# Engineering a nanobody against thiosulfate dehydrogenase

The target was the large subunit of bacterial thiosulfate dehydrogenase [quinone].

Target sequence: MKFLAPYEGTIFGVMRILIGLLFMQHGLQKVFGLFGGMPPEAPIFVKWVAGLIELVGGAMVAAGFMTRIAAFLCSGLMAAAYFMAHFGEGFFPIENGGELSILYCWIFLLIAAHGAGKFSVDGDGA

Starting nanobody, numbered sequentially along the chain: QVQLQESGGGLVQAGGSLRLSCAASGGTFVILRMAWFRQAPGKAREFAAGIRWYNGSTDYEDSVKGRFTISRDNAKNTMYLQMNSLKPEDTAVYYCAARGYDPRYALDIFPIFDYWGKGTQVTVSS

Computed backbone of the complex, before any changes:
């Protein structure tokens, strides 16, 4: 299964853009009230601090601008989301609702370790 | 579509008891946690009692500990709140809430309750 190997760089670059855009949706929800916004009971810290990290960090990862730092911060937020909001609901992620936060955590960590890649402001190799 | 239906509210004298029920129906969904919130006139909605799905563990707001007991009947998809030794300060609209697997809130560092009932009035007279 080597026919995809020449496209690894392109696949990574497209994945980074899409993951950044998917994450940015949550920032838009919190900061601008899109997609139904946050319920009134949500702490103001979640709305503004997490919302800005998601909005700005997601956009930065998608654009490939200061990619490693932005991705690392986004990864840290997802680790916090898992342990603060999901781990106490059950040990197994399939039961505690935390699979998405785990996946984002590790995808962002991979992006931080790899660098921006193709289609980025930072440039491939940065 | 998940729906939550409260019942059992009413007027009761101080020192009396009420039992609230919350029936969950509709759709296919997995519950992580269910809870009762209450909102007194002119005040913010506050957590009163909660129960975790995976092990049945309960938690209570300090002002209701020892007086309120939350329980569940898995066969009927129904949560109960037994309220004993009621005080005039317990007068509020009581809301049933459930946390499930909603992607909009899956990445948040605080638990967000996805589904809410319409509320039931509890009035405790002096």
């Amino acid at each position: 299964m080597k026919f995809l190997a020449p496209y690894e760089g392109t696949i990574f670059g497209v994945m980074r853009i899409l993951i950044g855009l998917l994450f940015m949706q949550h920032g838009l929800q919190k900061v601008f009230g899109l997609f139904g916004g946050m319920p009134p009971e949500a702490p103001i810290f979640v709305k503004w601090v997490a919302g800005l990290i998601e909005l700005v960090g997601g956009a930065m990862v998608a654009a490939g601008f200061m990619t490693r730092i932005a991705a690392f911060l986004c990864s840290g937020l997802m680790a916090a989301a898992y342990f603060m909001a999901h781990f106490g609901e059950g040990f197994f992620p399939i039961e505690n609702g935390g699979e998405l936060s785990i996946l984002y955590c590790w995808i962002f960590l991979l992006i931080a370790a790899h660098g921006a890649g193709k289609f980025s402001v930072d440039g491939d190799g940065a | 579509q998940v729906q939550l239906q409260e019942s059992g509210g009413g007027l009761v004298q101080a020192g009396g008891s009420l039992r609230l029920s919350c029936a969950a129906s509709g759709g296919t969904f997995v519950i992580l946690r269910m809870a009762w919130f209450r909102q007194a006139p002119g005040k913010a909605r506050e957590f009163a009692a909660g129960i975790r799905w995976y092990n049945g563990s309960t938690d209570y707001e300090d002002s209701v500990k020892g007086r309120f007991t939350i329980s569940r009947d898995n066969a009927k998809n129904t949560m109960y709140l037994q309220m004993n030794s009621l005080k005039p300060e317990d007068t509020a609209v009581y809301y049933c809430a459930a946390r499930g697997y909603d992607p909009r809130y899956a990445l948040d560092i605080f638990p967000i309750f996805d589904y809410w009932g319409k509320g039931t009035q509890v009035t405790v007279s002096s």

Every structure and binding effect described here was predicted by computation, not measured.

## 1. Positions 109 and 112

Given valine in place of Ile109 and phenylalanine in place of Ile112, both in CDR3, the binder was predicted to bind about as well as before. The shorter Val109 kept target Ala80, Ala81 and Met84 but lost Val46, while the larger Phe112 added target Pro43. The changes may have offset each other. The starting design remained the parent sequence, the best so far and the basis for further edits.

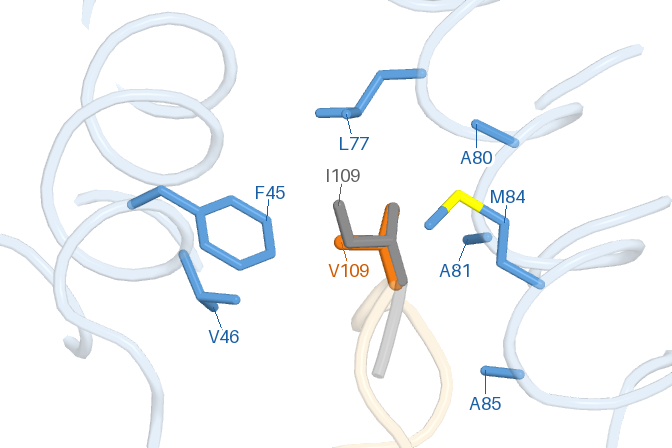
Valine in place of Ile109 near target Val46, Ala81 and Met84, with the old side chain gray, the new one orange and target residues blue. Only one of the repeated predictions is pictured each time, with dashes for its possible hydrogen bonds; some don't hold up in repeat predictions, and the text doesn't count them.

## 2. Positions 32 and 54

With phenylalanine in place of Leu32 (CDR1) and aspartate in place of Tyr54 (CDR2), predicted binding improved. Phe32 kept leucine's contacts with target Asn96 and Gly97 and also reached Glu89. Asp54 gave up packing against target Glu89 and Gly90 and brought a negative charge near Glu95. The added ring therefore seemed the likelier source of the gain, although neither edit was tested alone. This mutant became the parent sequence.

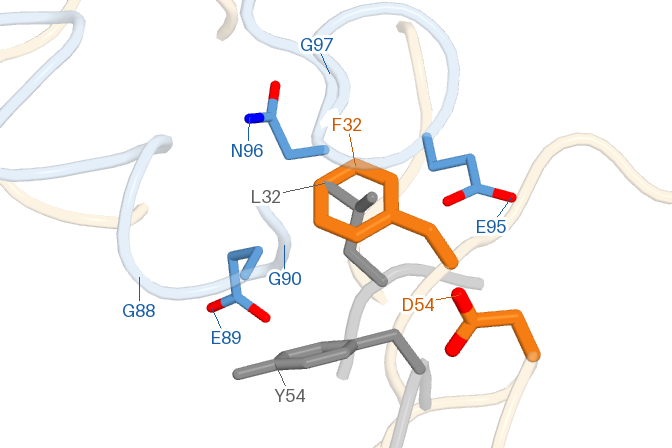
Phenylalanine in place of Leu32 and aspartate in place of Tyr54, near target Glu89, Glu95 and Asn96.

## 3. Positions 103 and 106

When CDR3 took on aspartate in place of Pro103 and tyrosine in place of Ala106, the computed result was a large loss of binding. Pro103 had only grazed target His26 and Leu100, whereas Ala106 had rested against Leu100 and made a backbone hydrogen bond to target His86. The mutant could not be placed reliably. Lost proline rigidity, added charge or tyrosine's bulk could each have been responsible.

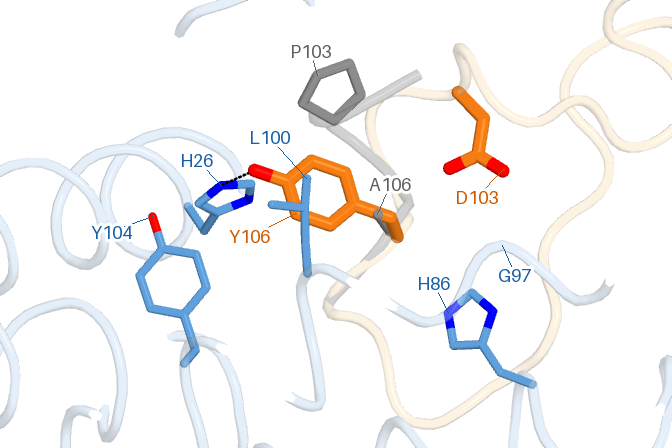
Aspartate in place of Pro103 and tyrosine in place of Ala106, with target His26, His86 and Leu100.

## 4. Positions 104 and 107

The CDR3 mutant with asparagine in place of Arg104 and tryptophan in place of Leu107 was predicted to bind far less tightly than the parent sequence. Arg104 had hydrogen-bonded to the backbone of target Phe35. Leu107 had nestled among target Phe23, His26, Met78, Leu100, Ser101 and Tyr104, a pocket possibly too small for tryptophan. No dependable structure emerged, and the two effects could not be separated.

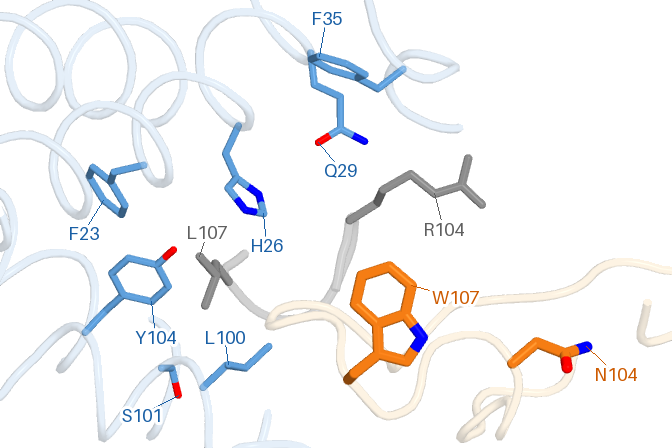
Asparagine in place of Arg104 and tryptophan in place of Leu107, overlaid on the parent's pose beside target His26, Phe35 and Leu100.

## 5. Position 113

The binder with threonine in place of Phe113 in CDR3 was expected to bind far less avidly. Phe113 had merely brushed target Glu41, so its contacts did not explain the loss, and the mutant's placement was uncertain. The ring may have supported the shape of the loop itself.

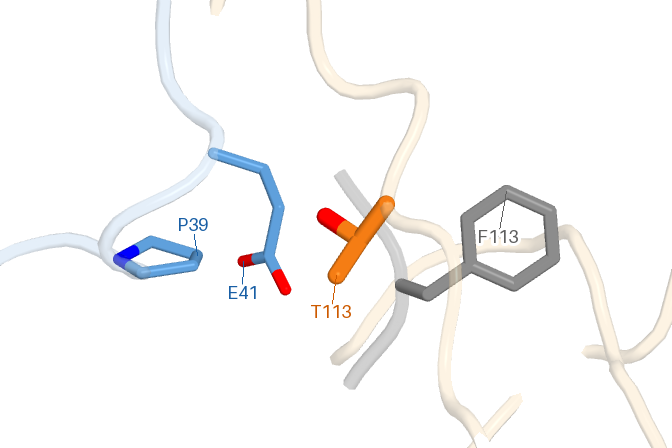
Threonine in place of Phe113, with target Pro39 and Glu41.

## 6. Position 110

For predicted binding, tyrosine in place of Phe110 in CDR3 was roughly neutral. The ring stayed against target Pro43 but left Val46, while binder Ile109 picked up target Phe45. The extra hydroxyl appeared to be tolerated without adding a hydrogen bond to the target, and the parent sequence was retained.

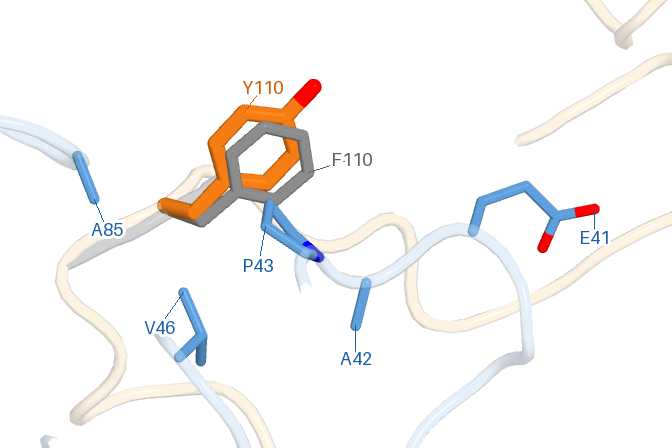
Tyrosine in place of Phe110, near target Pro43 and Val46.

## 7. Position 106

Given only tyrosine in place of Ala106, the binder was predicted to bind far worse. The backbone hydrogen bond to target His86 and the contact with Leu100 both survived, leaving no obvious cause, though a bulky ring may have strained the loop. This edit alone could have accounted for the loss in mutant 3.

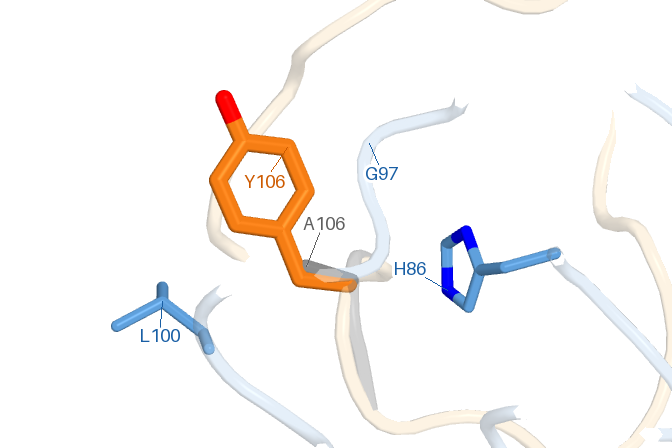
Tyrosine in place of Ala106, near target His86, Gly97 and Leu100.

## 8. Position 32

With serine in place of Phe32, modelled binding deteriorated. The ring had covered target Glu89, Asn96 and Gly97, but serine scarcely reached Glu89. Binder Arg33 also lost its packing on that glutamate, and binder Tyr101 its hydrogen bond to the backbone of target Ile94. A large side chain here seemed to help seat its neighbours.

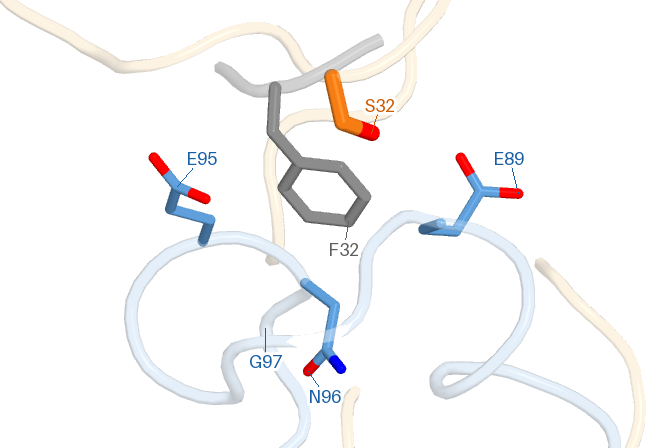
Serine in place of Phe32, near target Glu89, Asn96 and Gly97.

## 9. Positions 32 and 104

When the binder took on asparagine in place of both Phe32 and Arg104, the result was a large predicted loss of binding. No reliable complex was obtained. The short amides probably replaced neither the ring's packing around target Asn96 nor arginine's reach to the backbone of target Phe35.

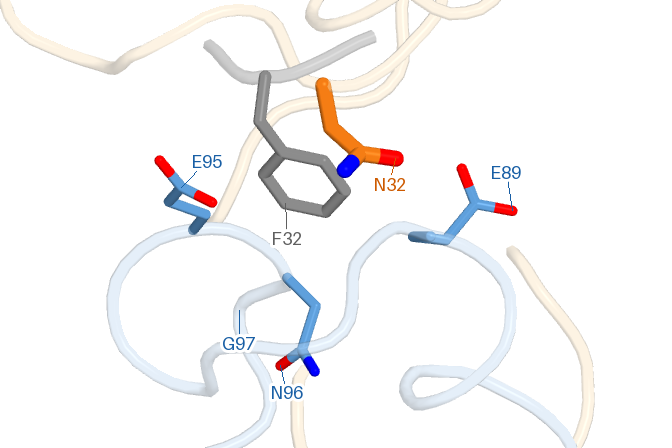
Asparagine in place of Phe32, with target Glu89, Asn96 and Gly97.

## 10. Positions 54 and 109

The mutant with tyrosine in place of Asp54 and valine in place of Ile109 was predicted to bind more tightly than the parent sequence. Tyr54 packed against target Glu95, where aspartate had presented a like charge, and Val109 exchanged target Val46 for Phe45. Binder Arg52 gained a salt bridge with target Glu89 and a hydrogen bond to the Gly88 backbone. Relief of repulsion was a plausible cause, though it was not isolated. Both edits were carried forward.

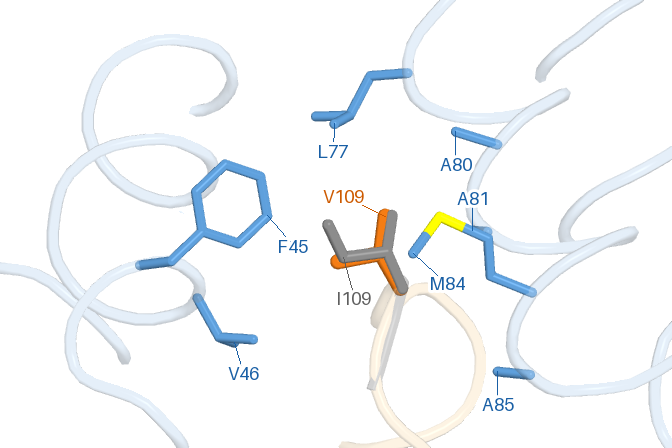
Valine in place of Ile109, near target Phe45, Val46 and Met84.

## 11. Position 52

The binder with glutamate in place of Arg52 in CDR2 was expected to bind less avidly. Reversing the charge turned the salt bridge with target Glu89 into a presumably repulsive pairing. It also removed hydrogen bonds to the backbones of target Gly88 and Glu89, which a carboxylate cannot donate.

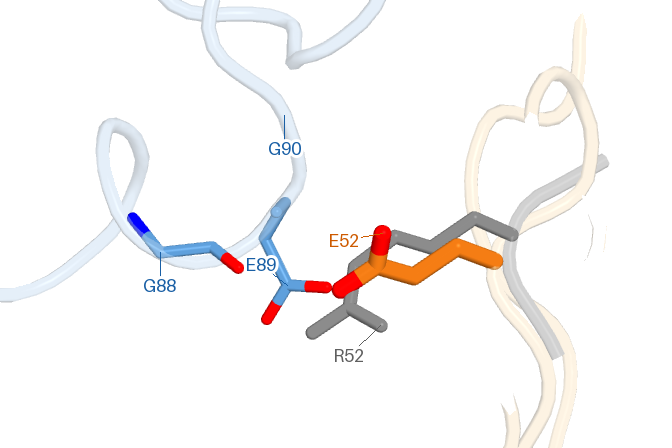
Glutamate in place of Arg52, near target Gly88 and Glu89.

## 12. Position 104

For computed binding, leucine in place of Arg104 was severely detrimental. Arginine had packed against target Phe35 and bonded to its backbone, while its own backbone bonded to target Gln29. Leucine only rested on Gln29, and a salt bridge between binder Arg45 and target Glu41 also disappeared. The site appeared to need a long hydrogen-bond donor, consistent with both mutants carrying Asn104.

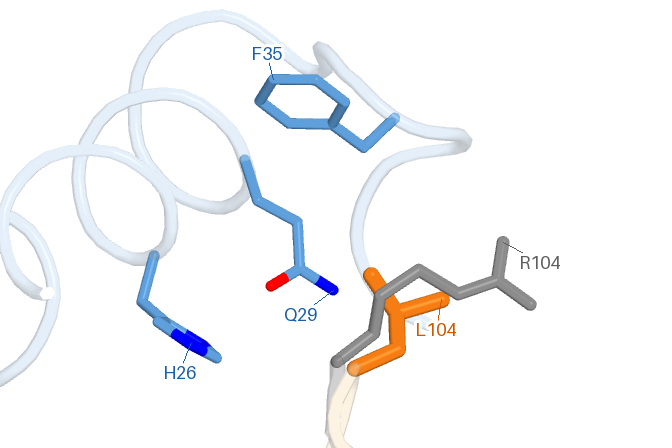
Leucine in place of Arg104, near target Gln29 and Phe35.

## 13. Position 52

Given lysine in place of Arg52, the binder was predicted to bind much as before. Lysine kept the hydrogen bond to target Gly88 and the packing on Glu89, but lost the salt bridge and backbone bond to the latter. Set beside the glutamate result, this suggested that a positive donor mattered more than the exact bridge. The parent sequence kept arginine.

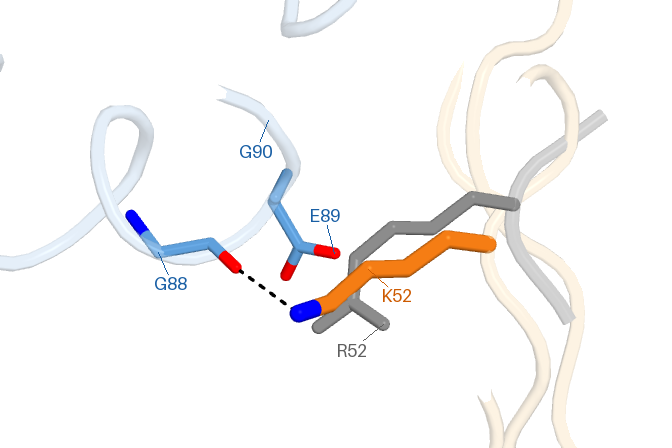
Lysine in place of Arg52, near target Gly88 and Glu89.

## 14. Positions 99 and 109

With lysine in place of Arg99 and isoleucine in place of Val109, both in CDR3, predicted binding deteriorated sharply. Arg99 had formed a salt bridge with target Glu89 and a hydrogen bond to the Ala85 backbone, and lysine made neither. Ile109 lacked valine's contact with target Met84. Since earlier parents had tolerated isoleucine, losing arginine's branched guanidinium group was the likelier cause.

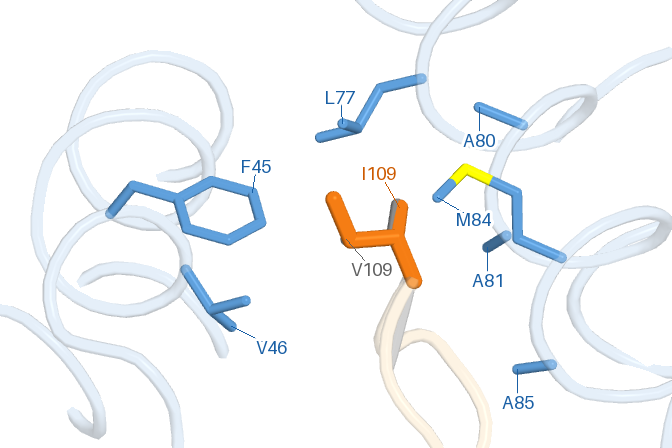
Isoleucine in place of Val109, near target Phe45, Ala81 and Met84.

## 15. Position 106

When the binder took on asparagine in place of Ala106, the modelled result was an improvement in binding. Asn106 kept the backbone bond to target His86 and added a hydrogen bond to the Gly97 backbone. Unlike tyrosine, the compact amide found a new polar partner, which apparently outweighed the lost contacts of binder Leu107 with target Phe23 and binder Ile112 with target Met38. This mutant became the parent sequence.

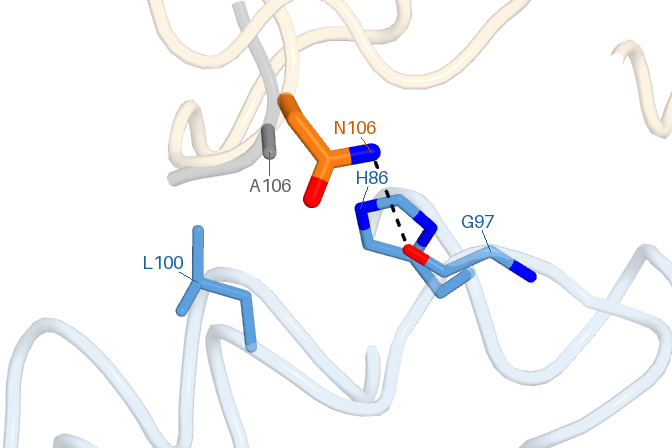
Asparagine in place of Ala106, near target His86 and Gly97.

## 16. Positions 106 and 109

The mutant with alanine in place of Asn106 and proline in place of Val109 was expected to bind less tightly. Ala106 touched target Leu100 but gave up the bond to Gly97, undoing the preceding edit. Pro109 kept target Ala81 and traded Phe45, Ala80 and Met84 for Val46 and Ala50. Proline's own share of the loss remained unclear.

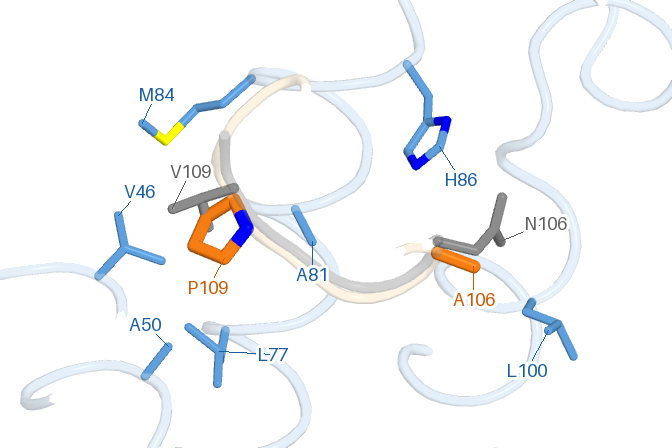
Alanine in place of Asn106 and proline in place of Val109, near target Val46, Ala81, His86 and Leu100.

## What the target wants from a binder

Mutant 15 was the best design overall, with far better predicted binding than the start. It carried phenylalanine in place of Leu32, asparagine in place of Ala106 and valine in place of Ile109.

Final sequence: QVQLQESGGGLVQAGGSLRLSCAASGGTFVIFRMAWFRQAPGKAREFAAGIRWYNGSTDYEDSVKGRFTISRDNAKNTMYLQMNSLKPEDTAVYYCAARGYDPRYNLDVFPIFDYWGKGTQVTVSS

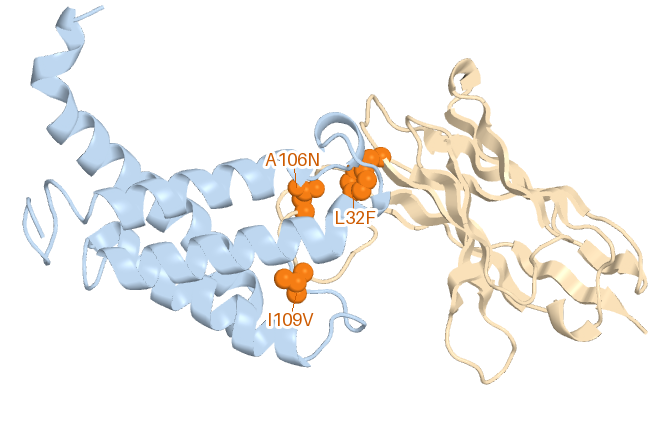
The final complex, with the target pale blue, the binder pale orange and side chains that differ from the start as orange spheres.

The predictions favored surrounding target Glu89 with positive charge from binder Arg33, Arg52 and Arg99, with lysine acceptable at 52. Nearby, they favored aromatic rings at binder positions 32 and 54, lying against the target stretch from Glu95 to Gly97.

In CDR3, they favored hydrogen bonds to the target backbone from a long arginine at 104 and a compact asparagine at 106. Binder Leu107 and Val109 supplied aliphatic packing, position 110 accepted phenylalanine or tyrosine, and Phe113 mattered despite little contact. Binder Asp108 paired with target Lys30 but was never varied.

Single edits argued against serine at binder position 32, negative charge at 52, leucine at 104, a bulky ring at 106 and threonine at 113. Aspartate at 54, lysine at 99, asparagine at 104 and tryptophan at 107 also looked unfavorable, but that inference rested on paired edits.